# Nanobody variants against a bacterial DUF86 protein

The target was a bacterial DUF86 domain-containing protein: MSQRDDLVYIRHMIDTANKAIDFVAGLSREDFDNNEQLRLAITHLLQIIGEAARRVSLEFRDTHPEIPWKAIVGMRSKVVHDYLNVDEDVVWNTVKNDLSPLVLELEKLLLKF

The starting nanobody was: QVQLQESGGGLVQPGGSLRLSCAASGFTFSDYAMSWVRQAPGEGREWVSAISKDGSHTYYADSVKGRFTIARDNVKNTLYLLMDSLKSDDTAVYYCARNPYVIFPNEDTVIWGQGTQVTVSS

Structure prediction before any mutation:
């Protein structure tokens, strides 16, 4: 797996994270709780971020420990207990609190290339 | 030097309450999300609660939701965990942790305190 492939997956993580942030912009937790379509959409986007992170090579991940790779790669199990049970607190807190600092770190990382 | 010092642990009866405190120094406290993590004897670490840097968002593990309240005072550089309706299953060493994320724990970058023991027994 080449370094160029790793950077493509990093871009996918950034773009997908920004989309999720935009979907909840200006919304309250109550708005989120009352919109099943939004919750399913955000949950899907978070899983895509996790899959993109899984495709980043282990070598690349090991040289950039400032990114919480293990937590991101494990996103599916964090947001869904089984195929019917979405963890809404995890989904909400991920999009409202963790995606922005993640994007910042990932963008800083891309500037080195 | 970054330091986190927990206090407020102790022995309490089931149904009782405790307030844990964590004094932070050596860094800009308001720049970081903070977490409480507990470890029972022979168990792995459980991320119990987290709070965003400005206090606007909180997270609780299902095992403590509705019973525990995380809070922070960015003027006094102090993190709190208010524990109500304590059960024997809550017996553990409780650690304060500095972490840039509420959900994404990153053990490689987390700074830990020394821990404070909470024991719930009749």
């Amino acid at each position: 797996m080449s370094q160029r492939d790793d950077l493509v997956y990093i871009r996918h993580m950034i773009d997908t994270a920004n989309k999720a942030i935009d979907f909840v912009a200006g919304l309250s937790r109550e708005d989120f709780d009352n919109n099943e379509q939004l919750r399913l959409a955000i949950t899907h986007l978070l899983q895509i971020i996790g899959e993109a992170a899984r495709r980043v090579s282990l070598e690349f991940r090991d040289t950039h420990p400032e990114i919480p790779w293990k937590a991101i790669v494990g996103m599916r199990s964090k947001v869904v207990h089984d195929y019917l049970n979405v963890d809404e607190d995890v989904v909400w807190n991920t999009v409202k609190n963790d995606l922005s600092p993640l994007v910042l770190e990932l963008e800083k990382l891309l500037l080195k290339f | 030097q970054v330091q986190l010092q927990e206090s407020g642990g102790g022995l309490v009866q089931p149904g009782g309450s405790l307030r844990l405190s964590c004094a932070a120094s050596g860094f800009t406290f308001s720049d970081y999300a903070m977490s409480w993590v507990r470890q029972a004897p022979g168990e792995g670490r459980e991320w119990v609660s987290a709070i965003s840097k400005d206090g606007s968002h909180t997270y609780y593990a299902d095992s403590v939701k509705g019973r525990f309240t995380i809070a922070r005072d960015n003027v006094k550089n102090t993190l709190y965990l208010l524990m109500d309706s304590l059960k024997s299953d809550d017996t553990a060493v409780y650690y304060c942790a500095r972490n840039p994320y509420v959900i994404f724990p990153n053990e490689d970058t987390v700074i830990w305190g020394q821990g404070t023991q909470v024991t719930v027994s009749s």

Every structure and binding outcome here was computed, and nothing was measured.

The first variant made two changes in the binder's CDR3 loop, Y101H and F104V (numbering is sequential along each chain). Tyr101 had rested against target Pro68, Asp98, Pro101 and Leu102, and Phe104 against a largely nonpolar patch including Ala71, Ile72 and Met75. Predicted binding was far weaker, with no reliable pose. The smaller side chains may have left too much hydrophobic surface uncovered.

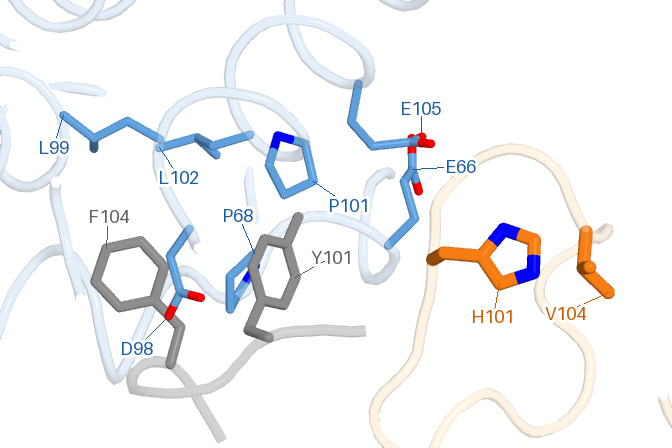
F104V and Y101H overlaid on the earlier pose near target Pro68, Asp98 and Leu102, with old side chains gray, new ones orange and target residues blue. Dashes in these pictures mark polar contacts in a single prediction; the text follows the consensus of the predictions, so the two can differ.

F104H came with P105I, at a proline that had grazed target Pro68 and Ala71. This variant came out far behind in the prediction and could not be placed confidently. Histidine may be too polar for the patch, or the loop may have needed proline's rigidity.

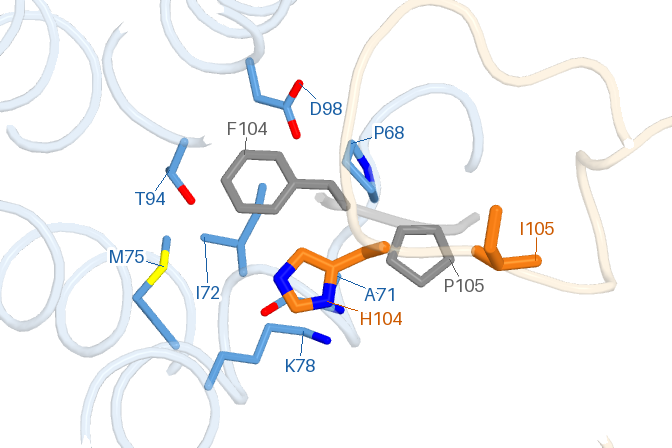
F104H and P105I overlaid on the earlier pose near target Pro68, Ala71 and Met75.

D108E lengthened a CDR3 aspartate that only just reached target Pro65. Computed binding went up, and this became the template, the design that later changes built on. Glu108 lay against Pro65, probably thanks to its extra methylene, while binder Phe104 lost contact with target Leu99.

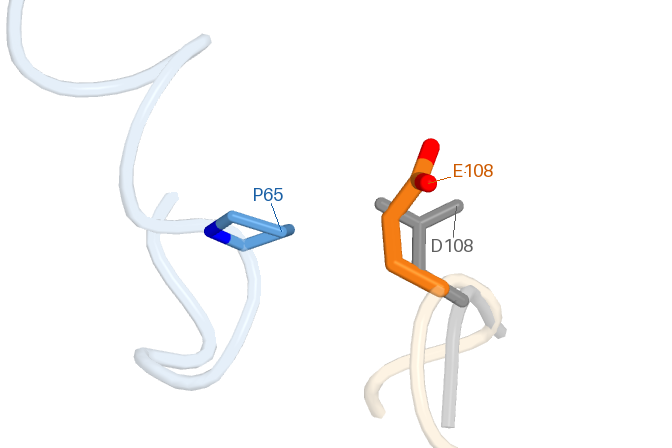
D108E beside target Pro65.

Next were I103F and T109N. Ile103 had touched target Val90, Asn93 and Thr94, while Thr109 had skimmed Pro65 and Glu66. The result was a much poorer predicted binder without a dependable pose. The ring may have fitted badly against the target helix, though either change could have been responsible.

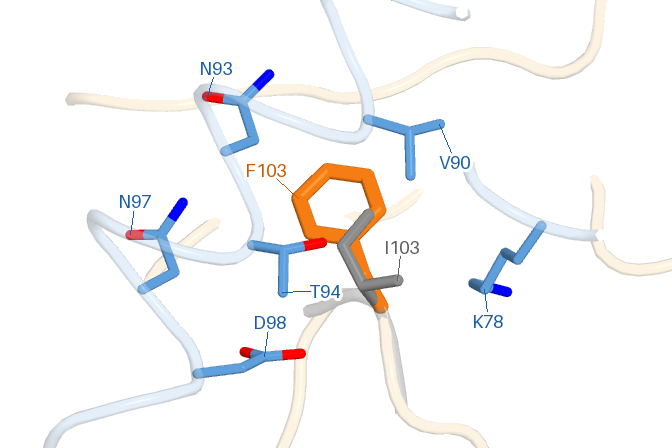
I103F near target Val90, Asn93 and Thr94.

H57S shrank a CDR2 residue lying against target Lys96 and Asn97, and F104L replaced the ring on the nonpolar patch. The pair came out ahead in the prediction, and both joined the template. Ser57 hydrogen-bonded to Asn97. Leu104 touched target Ala71, Met75, Lys78 and Asp98, keeping its backbone bond to Asp98, and binder Asn106 gained a hydrogen bond to the backbone of target Glu66. A compact hydrophobic residue may have let the loop settle, but neither change was tested alone.

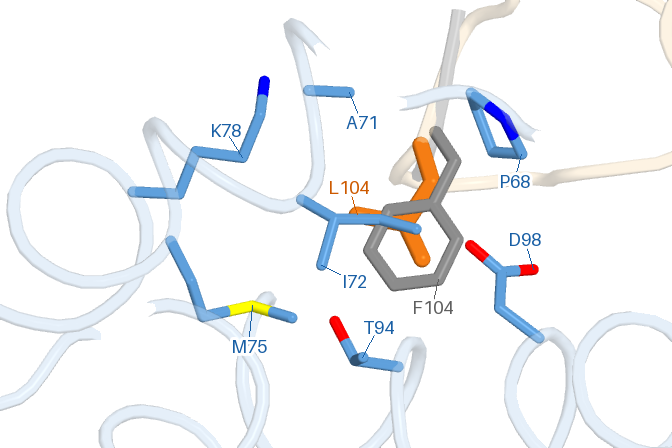
F104L among target Ala71, Met75 and Lys78.

Y59F and N106L each removed a polar group. Tyr59 had brushed target Val90, and Asn106 had hydrogen-bonded to the backbone of target Pro65 and Glu66. Computed binding went down sharply. Phe59 sat against Val90 and Leu106 against target Glu66, Ile67 and Pro68, while binder Glu108 left Pro65. Leucine's side chain cannot hydrogen-bond, which was the likelier cost.

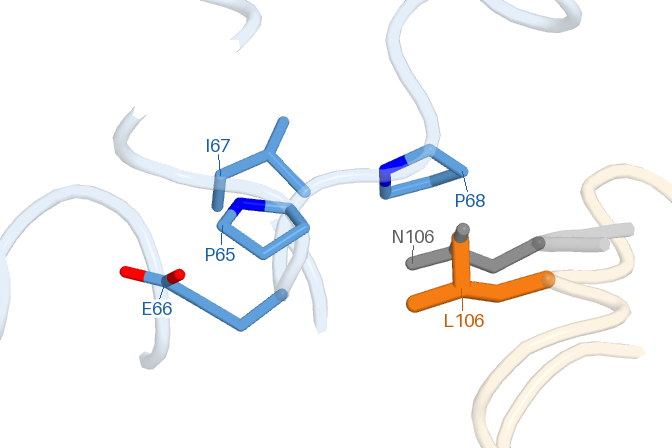
N106L beside target Pro65, Glu66, Ile67 and Pro68.

S57Q lengthened the residue bonded to target Asn97, while Y101M replaced the ring touching target Pro68 and Pro101. Predicted binding was much weaker, and no clear pose emerged. Aromatic rings stack well on prolines, so flexible methionine may have been a poor substitute, although Gln57 could also have contributed.

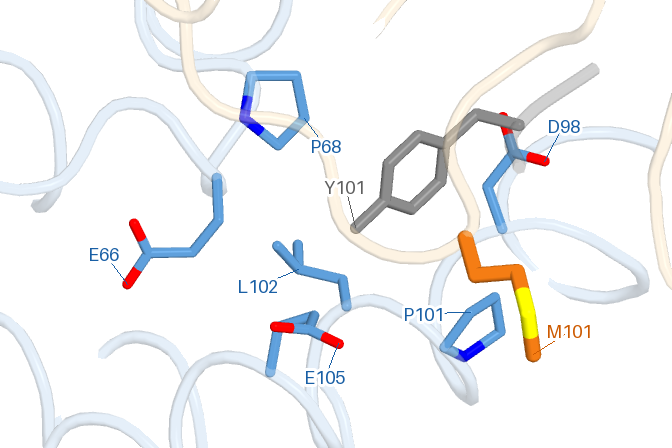
Y101M overlaid on the earlier pose near target Pro68, Pro101 and Leu102.

P100W enlarged a binder proline that had lightly touched target Pro101, and I103R placed a charge where isoleucine had met target Val90 and Asn93. The variant fell far behind in the prediction, with its placement uncertain. Added bulk, or a charge beside nonpolar valine, may have disrupted the loop's fit.

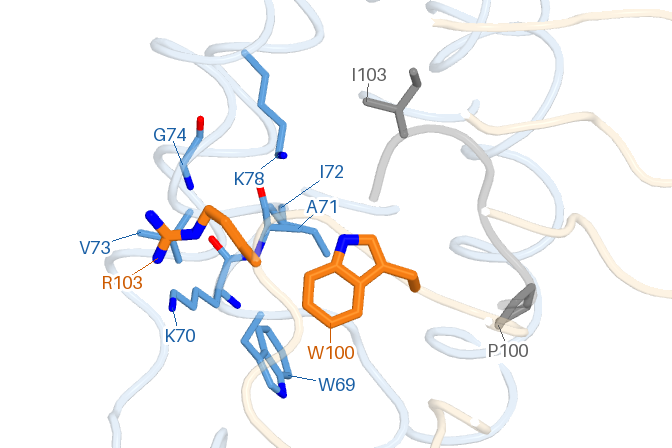
I103R and P100W overlaid on the earlier pose near target Trp69, Ala71 and Lys78.

L104F restored the ring beside target Ala71 and Met75, and N106D altered the residue bonded to the backbone of target Pro65 and Glu66. This was a poorer predicted binder. Phe104 spread over more of the target, but Asp106 lost both hydrogen bonds and binder Glu108 slipped off Pro65. Aspartate lacks asparagine's donor group, a loss the broader contact perhaps could not offset.

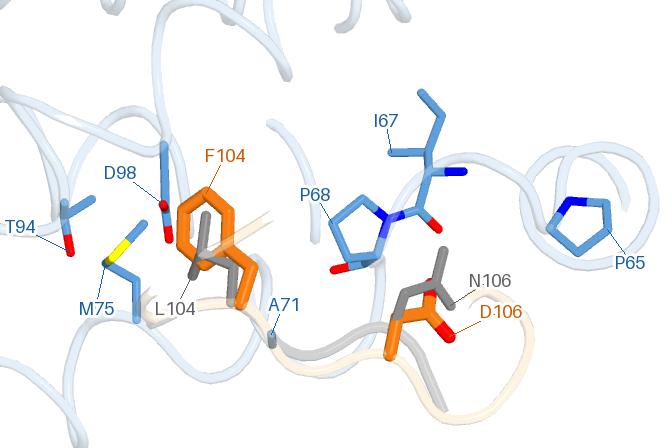
L104F and N106D near target Pro65, Pro68, Ala71 and Met75.

L104Y alone replaced the leucine touching target Ala71, Met75, Lys78 and Asp98. Computed binding dropped steeply, leaving no trustworthy pose. Since phenylalanine had fitted here, the extra hydroxyl probably lacked room or a polar partner.

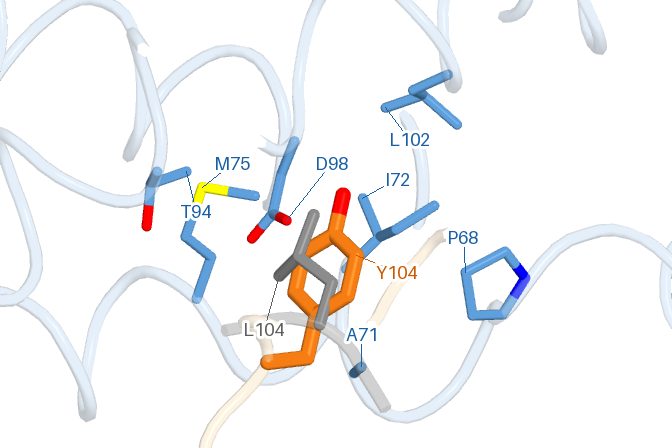
L104Y among target Ala71, Ile72, Met75 and Asp98.

S52L and T109G changed two peripheral residues: Ser52 had grazed target Asn97, and Thr109 target Pro65 and Glu66. Predicted binding was far weaker, with no settled pose. Such light contacts do not explain the loss, though crowding by leucine or loosening by glycine was possible.

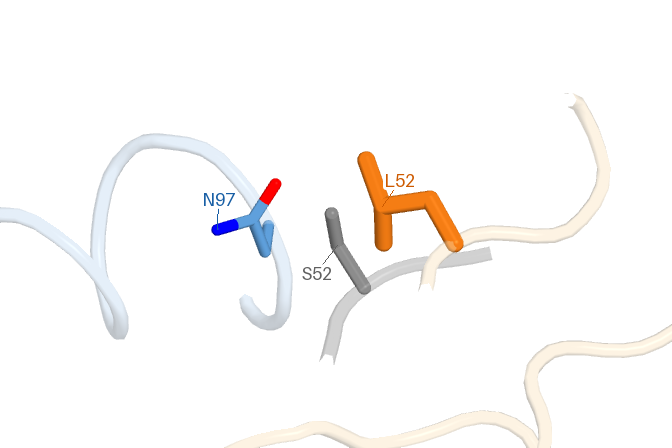
S52L beside target Asn97.

T109V swapped a hydroxyl for a methyl at the edge of target Pro65 and Glu66. It came out behind in the prediction. Val109 brushed the same residues, so the contacts offered no explanation.

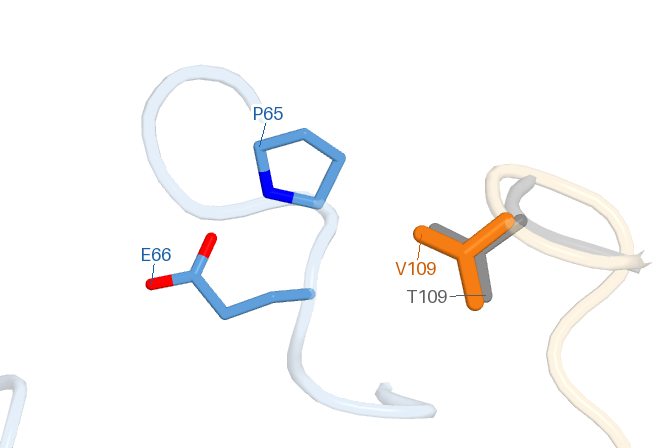
T109V beside target Pro65 and Glu66.

T109V was then paired with Y59D, at the CDR2 tyrosine skimming target Val90. Computed binding fell far below the template's, and the pose was unreliable. The drop exceeded that of T109V alone, which pointed to Asp59, perhaps repelled by nearby target Asp89.

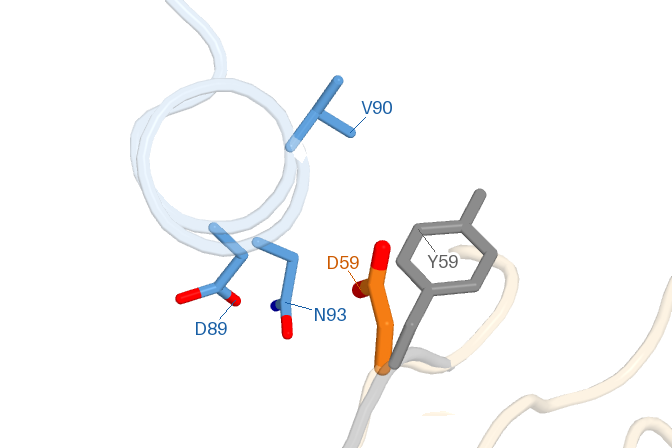
Y59D overlaid on the earlier pose near target Asp89, Val90 and Asn93.

S52H and S57L enlarged both CDR2 serines facing target Asn97. They made a much poorer predicted binder. His52 leaned on Asn97 and Leu57 on target Lys96, but position 57 lost its hydrogen bond, and binder Thr58 lost its backbone bond to target Asn93. The bulk may have pushed CDR2 out of place.

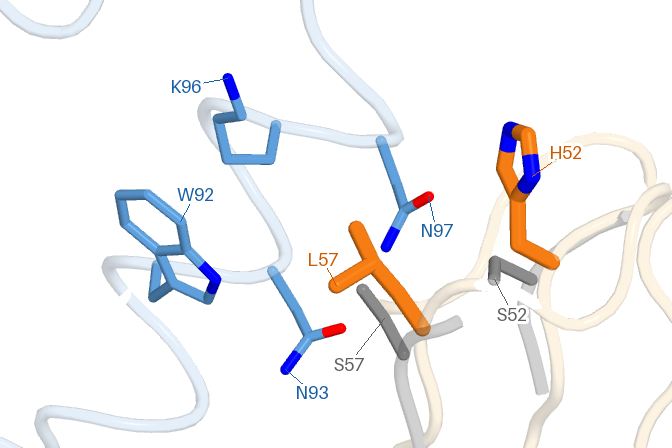
S52H and S57L near target Asn93, Lys96 and Asn97.

T58S trimmed the residue whose backbone bonded to target Asn93, and N99S changed a CDR3 residue with no lasting target contact. Predicted binding was stronger, and both entered the template. Ser58 kept the backbone bond and Ser57 gained a hydrogen bond to Asn93, although Glu108 no longer rested on target Pro65. CDR2 may have seated more closely, but the credit could belong to either change.

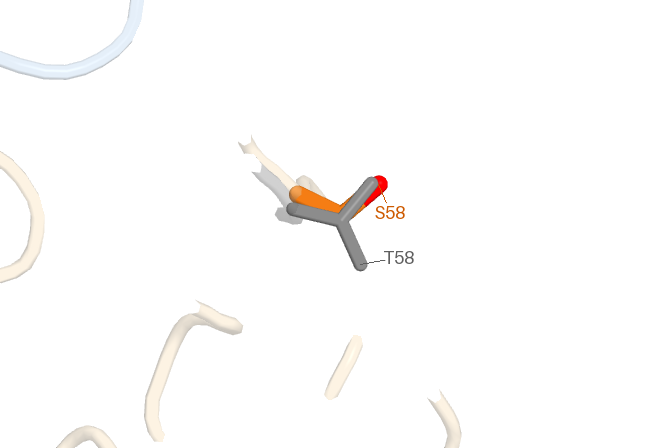
T58S, with no target residue close enough to be drawn.

I103F, at the isoleucine against target Val90 and Asn93, was combined with P105G, at the proline grazing target Pro68, Ala71 and Lys78. Computed binding went down a long way. Phe103 reached Lys78 and Val90, but Gly105 made no steady contact, Leu104 lost target Met75, and Asn106 lost both bonds to the target backbone. A larger ring and a floppier backbone may have shifted the loop.

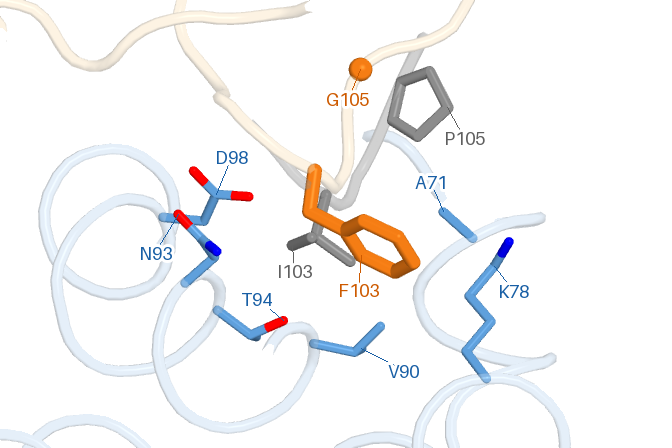
I103F and P105G near target Ala71, Lys78 and Val90.

S52T added a methyl beside target Asn97, and L104E put an acid where leucine had touched target Ala71, Met75, Lys78 and Asp98. The variant landed far behind in the prediction and lacked a credible pose. Burying a negative charge next to Asp98 was the likely problem, though Thr52 was not tested separately.

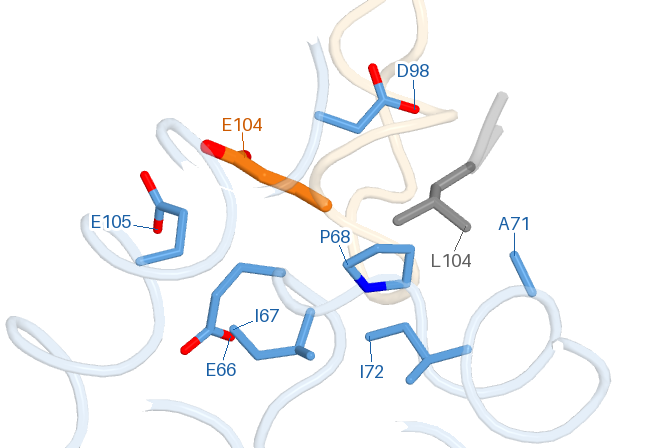
L104E overlaid on the earlier pose near target Ala71, Ile72 and Asp98.

The best design carried H57S, T58S, N99S, F104L and D108E. It was a far better predicted binder than the start, with a confidently modelled interface.

Its sequence was: QVQLQESGGGLVQPGGSLRLSCAASGFTFSDYAMSWVRQAPGEGREWVSAISKDGSSSYYADSVKGRFTIARDNVKNTLYLLMDSLKSDDTAVYYCARSPYVILPNEETVIWGQGTQVTVSS

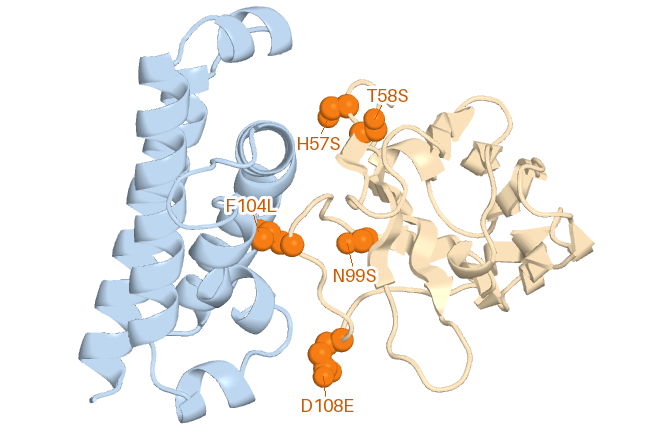
The final complex, with the target pale blue, the binder pale orange and side chains that differ from the start as orange spheres.

Against this target, the predictions favored a hydrophobic CDR3 stretch anchored by backbone hydrogen bonds from binder Val102, Ile103 and Leu104 to target Asp98. The preferred binder had tyrosine at 101 against target Pro68 and Pro101, isoleucine at 103 against Val90, and leucine at 104 against Ala71 and Met75, where phenylalanine also fitted. Polar contacts flanked this core. Binder Asn106 bonded to the backbone of target Pro65 and Glu66, small serines at 57 and 58 met the helix bearing target Asn93 and Asn97, and framework Lys65 formed a salt bridge with target Asp89. Binder Tyr59 also lay against Val90.

The predictions disfavored tyrosine at binder position 104 and valine at 109. Less certainly, because the changes came in pairs, they argued against other polar or undersized residues at 104, replacing Tyr101 or Pro105, bulk at 52, 57 or 103, an acid at 59, and losing the hydrogen-bond donor at 106.